# Tuning a minibinder against Pseudomonas adenylate kinase

A tryptophan on a helix near the target's C-terminus is this site's landmark. Beside it run a beta strand and another helix bearing a phenylalanine. The target is adenylate kinase from an unclassified Pseudomonas, and the binder has 69 residues. Nothing here is assayed: all structures and effects on binding are model predictions.

Target: MSQKIIAVVGVSGVGKSTFLKKLQSKVEFQLLQASDVIRQQIQNKENQHLNAEVLRHANIDENQRLLISGFDRLRDPNALIVILDGHTVIESPSGLVDIDAIVFKSMGVTHLVCLVEDPREILRRRTSDIERARPDRSLSYLETYQLHAQSVGFKISLSLGVPFTVLSSGCLEWMEHIIKEY

Starting binder: MSELKEIKRINFKKNEDVKAVLVQKGIVRIKLKDGREIKVKIPGAKELMAIGNKVLVVTSDKRRFILEF

Predicted starting complex, target first:
């Protein structure tokens, strides 16, 4: 009877958007994308238009606060299932930044799902970013990044006391089971 | 005192990486990259992490398991 709030995370290029689009054709849920929630909240507070470039370089702690408040505002309290399309680790110019468990706790996350994929497939999907196209470094980087994102997600789940599940993008059936089990 | 009392290791000798894991009512379900599915009864299993051919499991009462495939 309680609303289920599922955070679906995974590195950029893992196939989250396609996975969630396919899932939504099979089961009903509200989908909130973290970047869109933050963008909308910035516009509401500052009454200004901001592009994706500004959001990528904005203060990460401020973005987390905007995410929490924006999620609370946009979340439909009558939805049985809410899925947050988000991240546990943020890429920044200075390296990888872990997202604190308090962010997920503040949004009331009840289950954390991490999507994983072969690093070669992730690299192929990210080919439009030429600055990251060093093949040997990029594969090793993506492998490390994905493992680190999983480790952060696991630590968050332990802190919150909620289930943590790791799925490949091809395991839609298993995500349906998670949703229906509640 | 250490944070954990025991770690149980179980090797299923499949030599295959894990594609997906989930837990349902104390049953850990593992799908391997070659399509095989394995179910392991671990009462209280709650947190799972897949790394290569291994799954780390933590239960609600803080027991830890390492499942190797």
């Amino acid at each position: 009877m309680s609303q289920k709030i599922i955070a679906v995370v995974g590195v950029s290029g893992v196939g989250k958007s396609t996975f969630l689009k396919k899932l939504q054709s099979k089961v009903e849920f509200q989908l909130l994308q973290a970047s869109d929630v933050i963008r909308q909240q910035i516009q509401n507070k500052e009454n200004q238009h901001l592009n994706a470039e500004v959001l990528r370089h904005a203060n990460i702690d401020e973005n987390q606060r905007l995410l929490i408040s924006g999620f609370d505002r946009l979340r439909d309290p009558n939805a049985l299932i809410v899925i947050l399309d988000g991240h546990t680790v943020i890429e920044s110019p200075s390296g990888l930044v872990d997202i604190d468990a308090i962010v997920f706790k503040s949004m009331g996350v009840t289950h954390l799902v991490c999507l994983v994929e072969d690093p070669r497939e992730i690299l192929r999907r990210r080919t439009s970013d030429i600055e990251r196209a060093r093949p040997d470094r990029s594969l090793s980087y993506l492998e490390t990044y994905q493992l680190h994102a999983q480790s952060v997600g696991f630590k968050i789940s332990l802190s919150l006391g909620v289930p943590f599940t790791v799925l490949s993008s091809g395991c839609l059936e298993w995500m349906e089971h998670i949703i229906k089990e509640y | 005192m250490s944070e954990l009392k025991e770690i149980k290791r179980i090797n299923f000798k499949k030599n295959e990486d894990v594609k997906a894991v989930l837990v349902q009512k104390g049953i850990v379900r593992i799908k391997l990259k070659d399509g095989r599915e394995i179910k392991v009864k671990i009462p209280g299993a709650k947190e799972l992490m897949a790394i290569g051919n291994k799954v780390l499991v933590v239960t609600s009462d803080k027991r830890r398991f390492i499942l190797e495939f």

Residues numbered above 100 are the target's; the rest are the binder's.

## 1. Ile51Glu

Ile51, on strand 5, has no lasting target contact. Ile51Glu is predicted to make the binder less sticky. No reliable pose emerges; perhaps a charge sits poorly near Leu147.

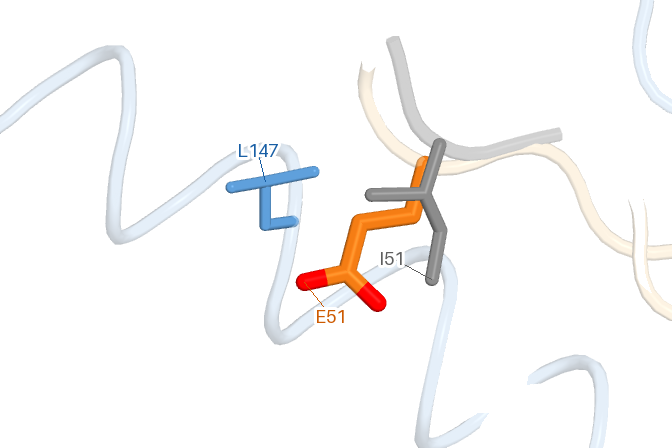
Ile51Glu near Leu147, with the old side chain gray, the new one orange and target residues blue. Throughout, dashed lines are the polar contacts of just the one model drawn; a bond that most other predictions lack is treated as absent in the text.

## 2. Val21Gly

Val21, on strand 2, packs against Val166 and pairs with its backbone. The mutant is predicted to perform worse than the starting design. Its placement is uncertain, plausibly because glycine removes packing and loosens the strand.

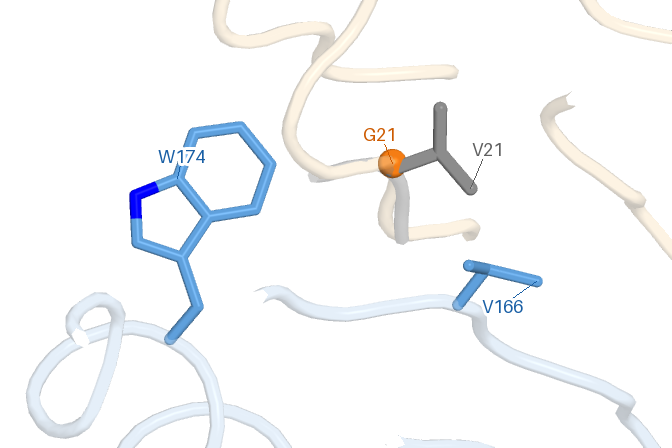
Val21Gly, overlaid on the earlier pose, with Val166 and Trp174.

## 3. Val21Ile + Arg29Trp

Val21 meets Val166, while Arg29 on strand 3 lies against Trp174. These replacements are likely neutral for binding. Both keep their partners, but Leu48 loses its backbone bond to Phe164 and Glu37 approaches the like-charged Glu173, possibly offsetting any gain.

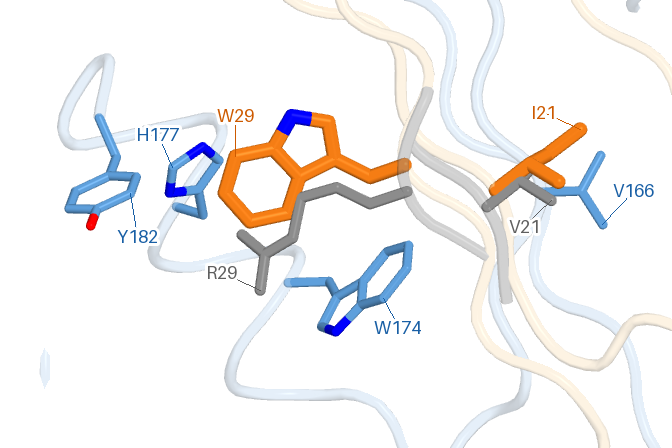
Val21Ile + Arg29Trp with Val166 and Trp174.

## 4. Lys19Glu + Met49Phe

Lys19 pairs with Ser168's backbone and touches Cys171; Met49 contacts Gln150, Ser151, Phe154 and Phe164. With both replacements, the modelled complex is tighter, making this the best design so far.

Glu19 adds a hydrogen bond to Ser168. Phe49 keeps the helix contacts but leaves Phe164, whose backbone now bonds to Lys46, and Ile51 reaches Leu147. Either the added bonds or aromatic packing could be responsible.

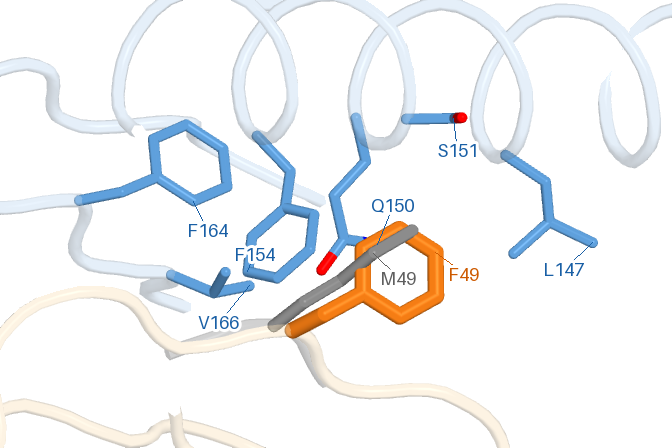
Met49Phe with Gln150, Ser151 and Phe154.

## 5. Lys46Leu

Lys46, on strand 5, lies along Gly161, Val162 and Pro163, hydrogen bonding to the backbones of Gly161 and Phe164. Lys46Leu renders the binder far stickier in the prediction and is carried forward.

Leucine gives up the Gly161 bond but keeps the rest, while Glu47 gains contact with Phe164. This nonpolar loop probably prefers a compact hydrocarbon to a flexible, charged chain.

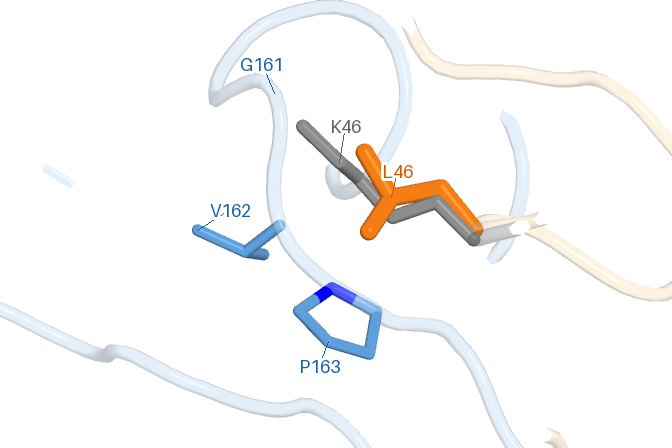
Lys46Leu beside Gly161, Val162 and Pro163.

## 6. Gln24Ile + Leu46Lys + Phe49Met

Gln24 bonds to His177's backbone and touches Glu181, Leu46 covers the loop, and Phe49 rests on the Phe154 helix. The mutant is predicted to perform far worse than the best design so far.

Ile24 loses the hydrogen bond, Lys46 lacks the Phe164 pairing, and Met49 misses Leu147. Undoing Lys46Leu probably explains part of the drop.

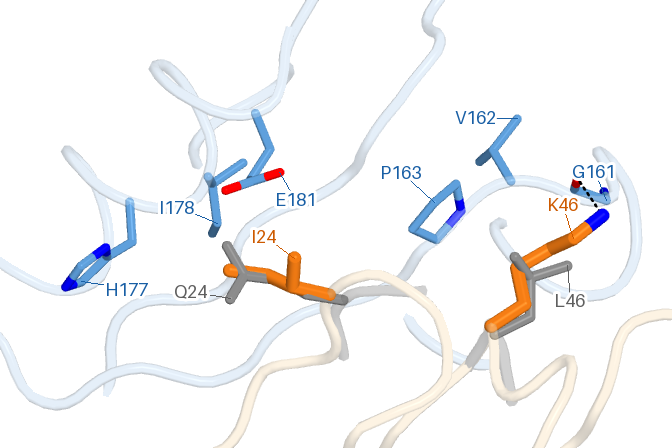
Leu46Lys and Gln24Ile with Val162, Pro163, His177 and Glu181.

## 7. Glu47Gln

Glu47 lies against Phe154, Ser157, Leu158 and Phe164. Glu47Gln is likely neutral for binding and is not kept. The amide adds hydrogen bonds to the Ser157 and Val162 backbones, which may merely replace bonds to water.

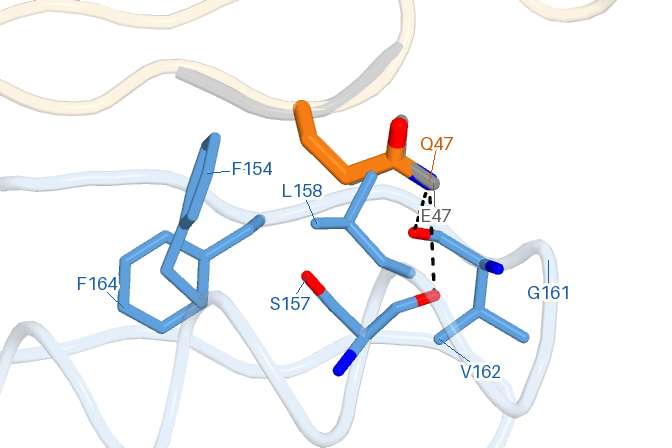
Glu47Gln with Phe154, Ser157, Leu158 and Val162.

## 8. Val21Trp + Leu46Gly + Phe49Asp

The old residues cover Val166, the Pro163 loop and the Phe154 helix, respectively. The predicted complex is much weaker, with no dependable pose. Crowding at 21, lost packing at 46 and a buried charge at 49 are all plausible causes.

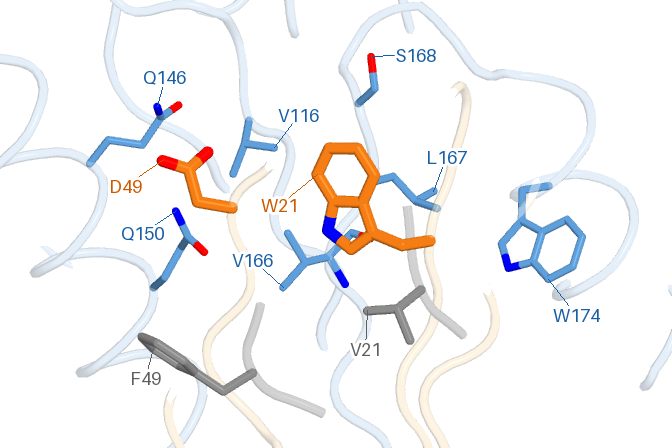
Val21Trp and Phe49Asp with Val166, Trp174 and Gln150.

## 9. Ala20Ser + Leu48Val + Lys62Tyr

Ala20 nestles against Leu167, Cys171 and Trp174, Leu48 pairs with Phe164's backbone, and Lys62 grazes Leu158. The replacements leave the binder about as sticky in the model and are set aside.

Val48 keeps the pairing, and Tyr62 finds no lasting partner. Ser20 bonds to Ser168's backbone and Lys25 forms a salt bridge with Glu181, but Glu19 loses its Ser168 pairing and Val21 its packing, suggesting an even trade.

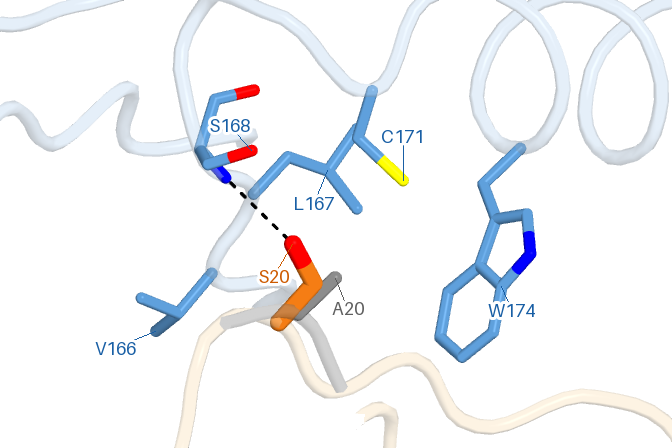
Ala20Ser with Leu167, Ser168, Cys171 and Trp174.

## 10. Leu22Tyr + Leu46Lys + Glu47Asn

Leu22 touches Trp174 and Ile178, Leu46 the loop, and Glu47 the patch around Phe154. This mutant is predicted to underperform the best design so far.

Tyr22 adds contact with Thr165, and Asn47 bonds to Ser157 and Val162 but no longer reaches Phe164. Val58 also leaves Phe154. Losing Leu46 is a likely contributor.

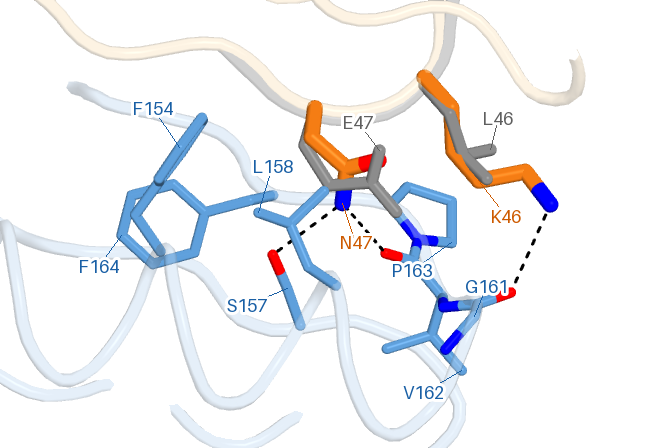
Glu47Asn and Leu46Lys with Ser157, Val162, Pro163 and Phe164.

## 11. Gln24Arg

Gln24, on strand 2, bonds to His177's backbone beside Glu181. Gln24Arg is likely very detrimental to binding. Arginine trades that bond for a salt bridge and a bond to Glu181's backbone, and touches Tyr182. These attractive-looking contacts do not explain the loss.

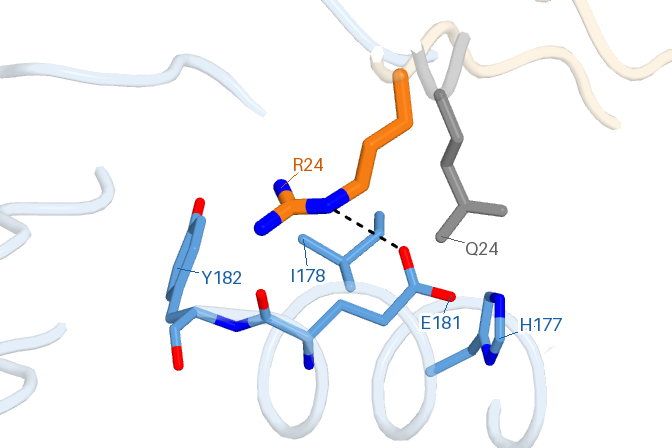
Gln24Arg with His177, Glu181 and Tyr182.

## 12. Leu22Tyr + Leu46Tyr + Val58Ile

Leu22 meets Trp174 and Ile178, Leu46 the loop, and Val58 on strand 6 both Phe154 and Leu158. With these replacements, the computed complex is far weaker.

The binder shifts, and none of the new residues holds a target contact. Their combined bulk may be too much, although Tyr22 reaches the target in mutant 10.

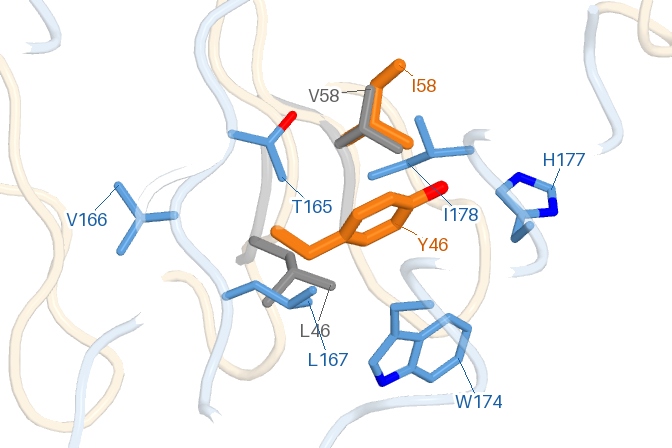
Leu46Tyr and Val58Ile, with the old binder overlaid on the new pose, alongside Thr165, Val166 and Trp174.

## 13. Gln24His + Leu46Lys + Phe49Met

Gln24 bonds to His177, while Leu46 and Phe49 cover the loop and helix. The replacements render the binder far less sticky in the prediction, and its pose is unresolved. Mutant 6 shares both reversions, which casts suspicion on them, but position 24 is sensitive too.

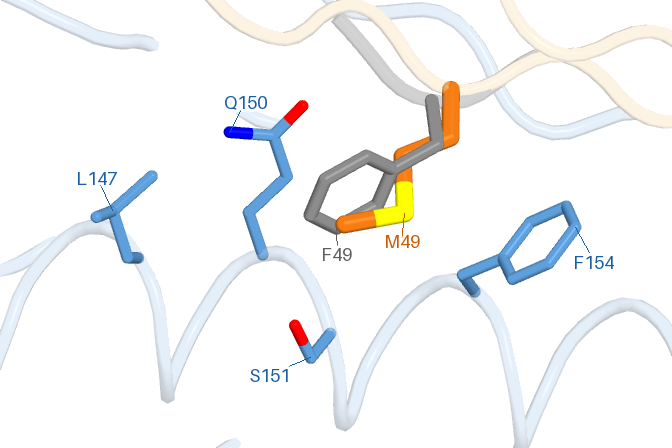
Phe49Met with Leu147, Gln150, Ser151 and Phe154.

## 14. Leu22His + Glu47Gln + Ala50Ile

Leu22 touches Trp174 and Ile178, and Glu47 the Phe154 patch; Ala50 contacts Val166 and bonds through its backbone to Gln150. The mutant is predicted to outperform the best design so far and takes its place.

His22 keeps its neighbors and adds a hydrogen bond to Thr165. Gln47 again bonds to Ser157 and Val162, and Ile50 offers Val166 more hydrocarbon. Since Glu47Gln alone is neutral, the gain probably involves 22 or 50.

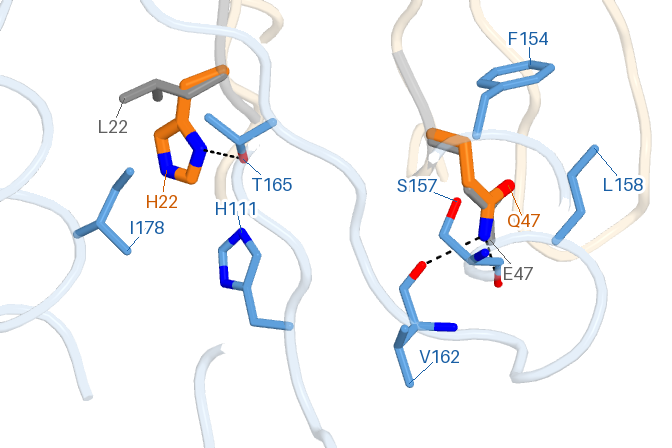
Glu47Gln and Leu22His with Ser157, Val162, Thr165 and Ile178.

## 15. Arg29Tyr + Leu46Arg + Gln47Glu

Arg29 lies on Trp174, Leu46 on Val162 and Pro163, and Gln47 bonds to Ser157 and Val162. The combination is likely very detrimental to binding, and yields no trustworthy pose. Returning a positive charge to 46 is the leading suspect, though it is not isolated here.

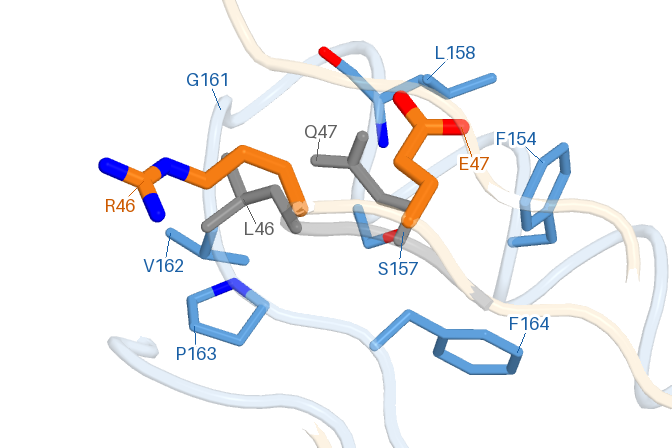
Gln47Glu and Leu46Arg, overlaid on the earlier pose, with Ser157, Val162 and Pro163.

## 16. Ala20Pro + Ile50Thr + Val58Met

Ala20 touches Leu167 and Trp174, Ile50 meets Val166 and Gln150, and Val58 contacts Phe154 and Leu158. The predicted complex is much weaker, with no settled arrangement. Proline lacks a backbone NH and may distort strand 2, though the other replacements could contribute.

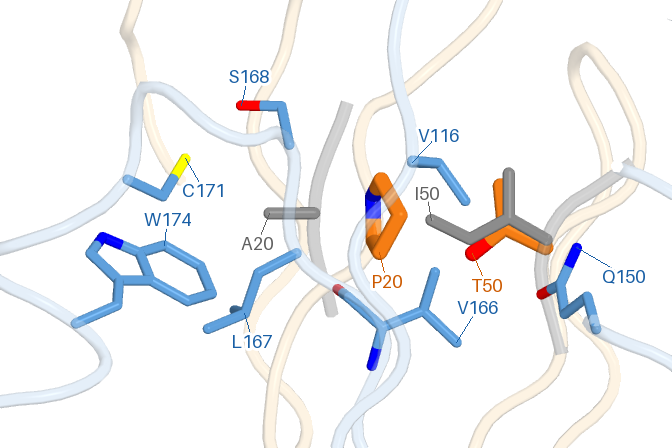
Ala20Pro and Ile50Thr, overlaid on the earlier pose, with Val166, Leu167 and Trp174.

## 17. Ile50Val

Ile50 packs against Val166, its backbone bonded to Gln150. Ile50Val leaves the binder no more or less sticky in the model, so isoleucine stays. Valine keeps both contacts, suggesting the extra carbon is dispensable.

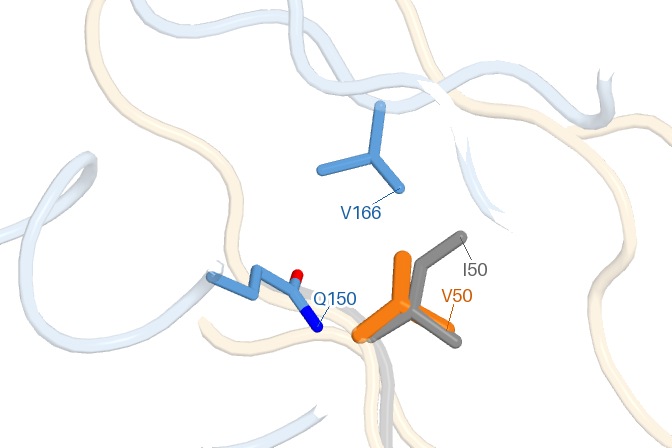
Ile50Val with Gln150 and Val166.

## What this target wants

The best design overall is mutant 14, carrying Lys19Glu + Leu22His + Lys46Leu + Glu47Gln + Met49Phe + Ala50Ile. It is predicted to bind far better than the start, with a confidently modelled interface.

Final binder: MSELKEIKRINFKKNEDVEAVHVQKGIVRIKLKDGREIKVKIPGALQLFIIGNKVLVVTSDKRRFILEF

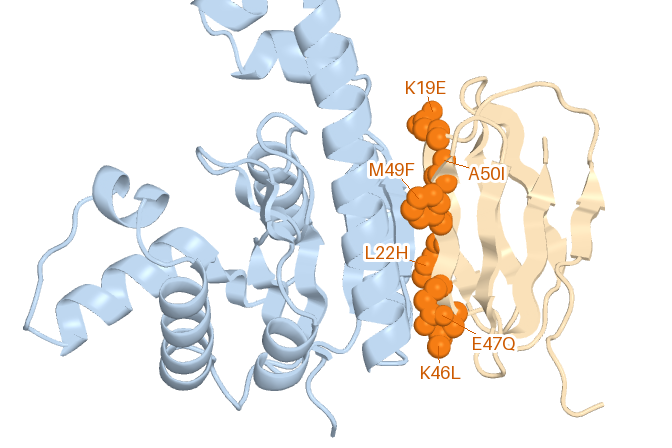
The final complex, with the target pale blue, the binder pale orange and changed side chains as orange spheres.

The predictions favor backbone pairing from binder positions 19, 21, 46 and 48 to Ser168, Val166 and Phe164, surrounded by well-fitted nonpolar side chains. Leucine at 46, against Val162 and Pro163, is the clearest single gain. Valine or isoleucine suits 21 and 50 beside Val166, while Phe49 and Val58 cover Phe154. A small residue at 20 fits beside Trp174, which Arg29, Lys31 and Glu37 also touch.

Among polar residues, the predictions favor keeping Gln24 and accept glutamate or glutamine at 47. Glu19 and His22 bond to Ser168 and Thr165, but like Phe49 they improve the prediction only in combinations.

The models argue against glycine at 21, lysine at 46, arginine at 24 and glutamate at 51. Proline at 20, aspartate at 49 and bulky rings at 21 or 46 are suspect on grouped evidence only. An extra hydrogen bond or salt bridge alone is no assurance of better predicted binding.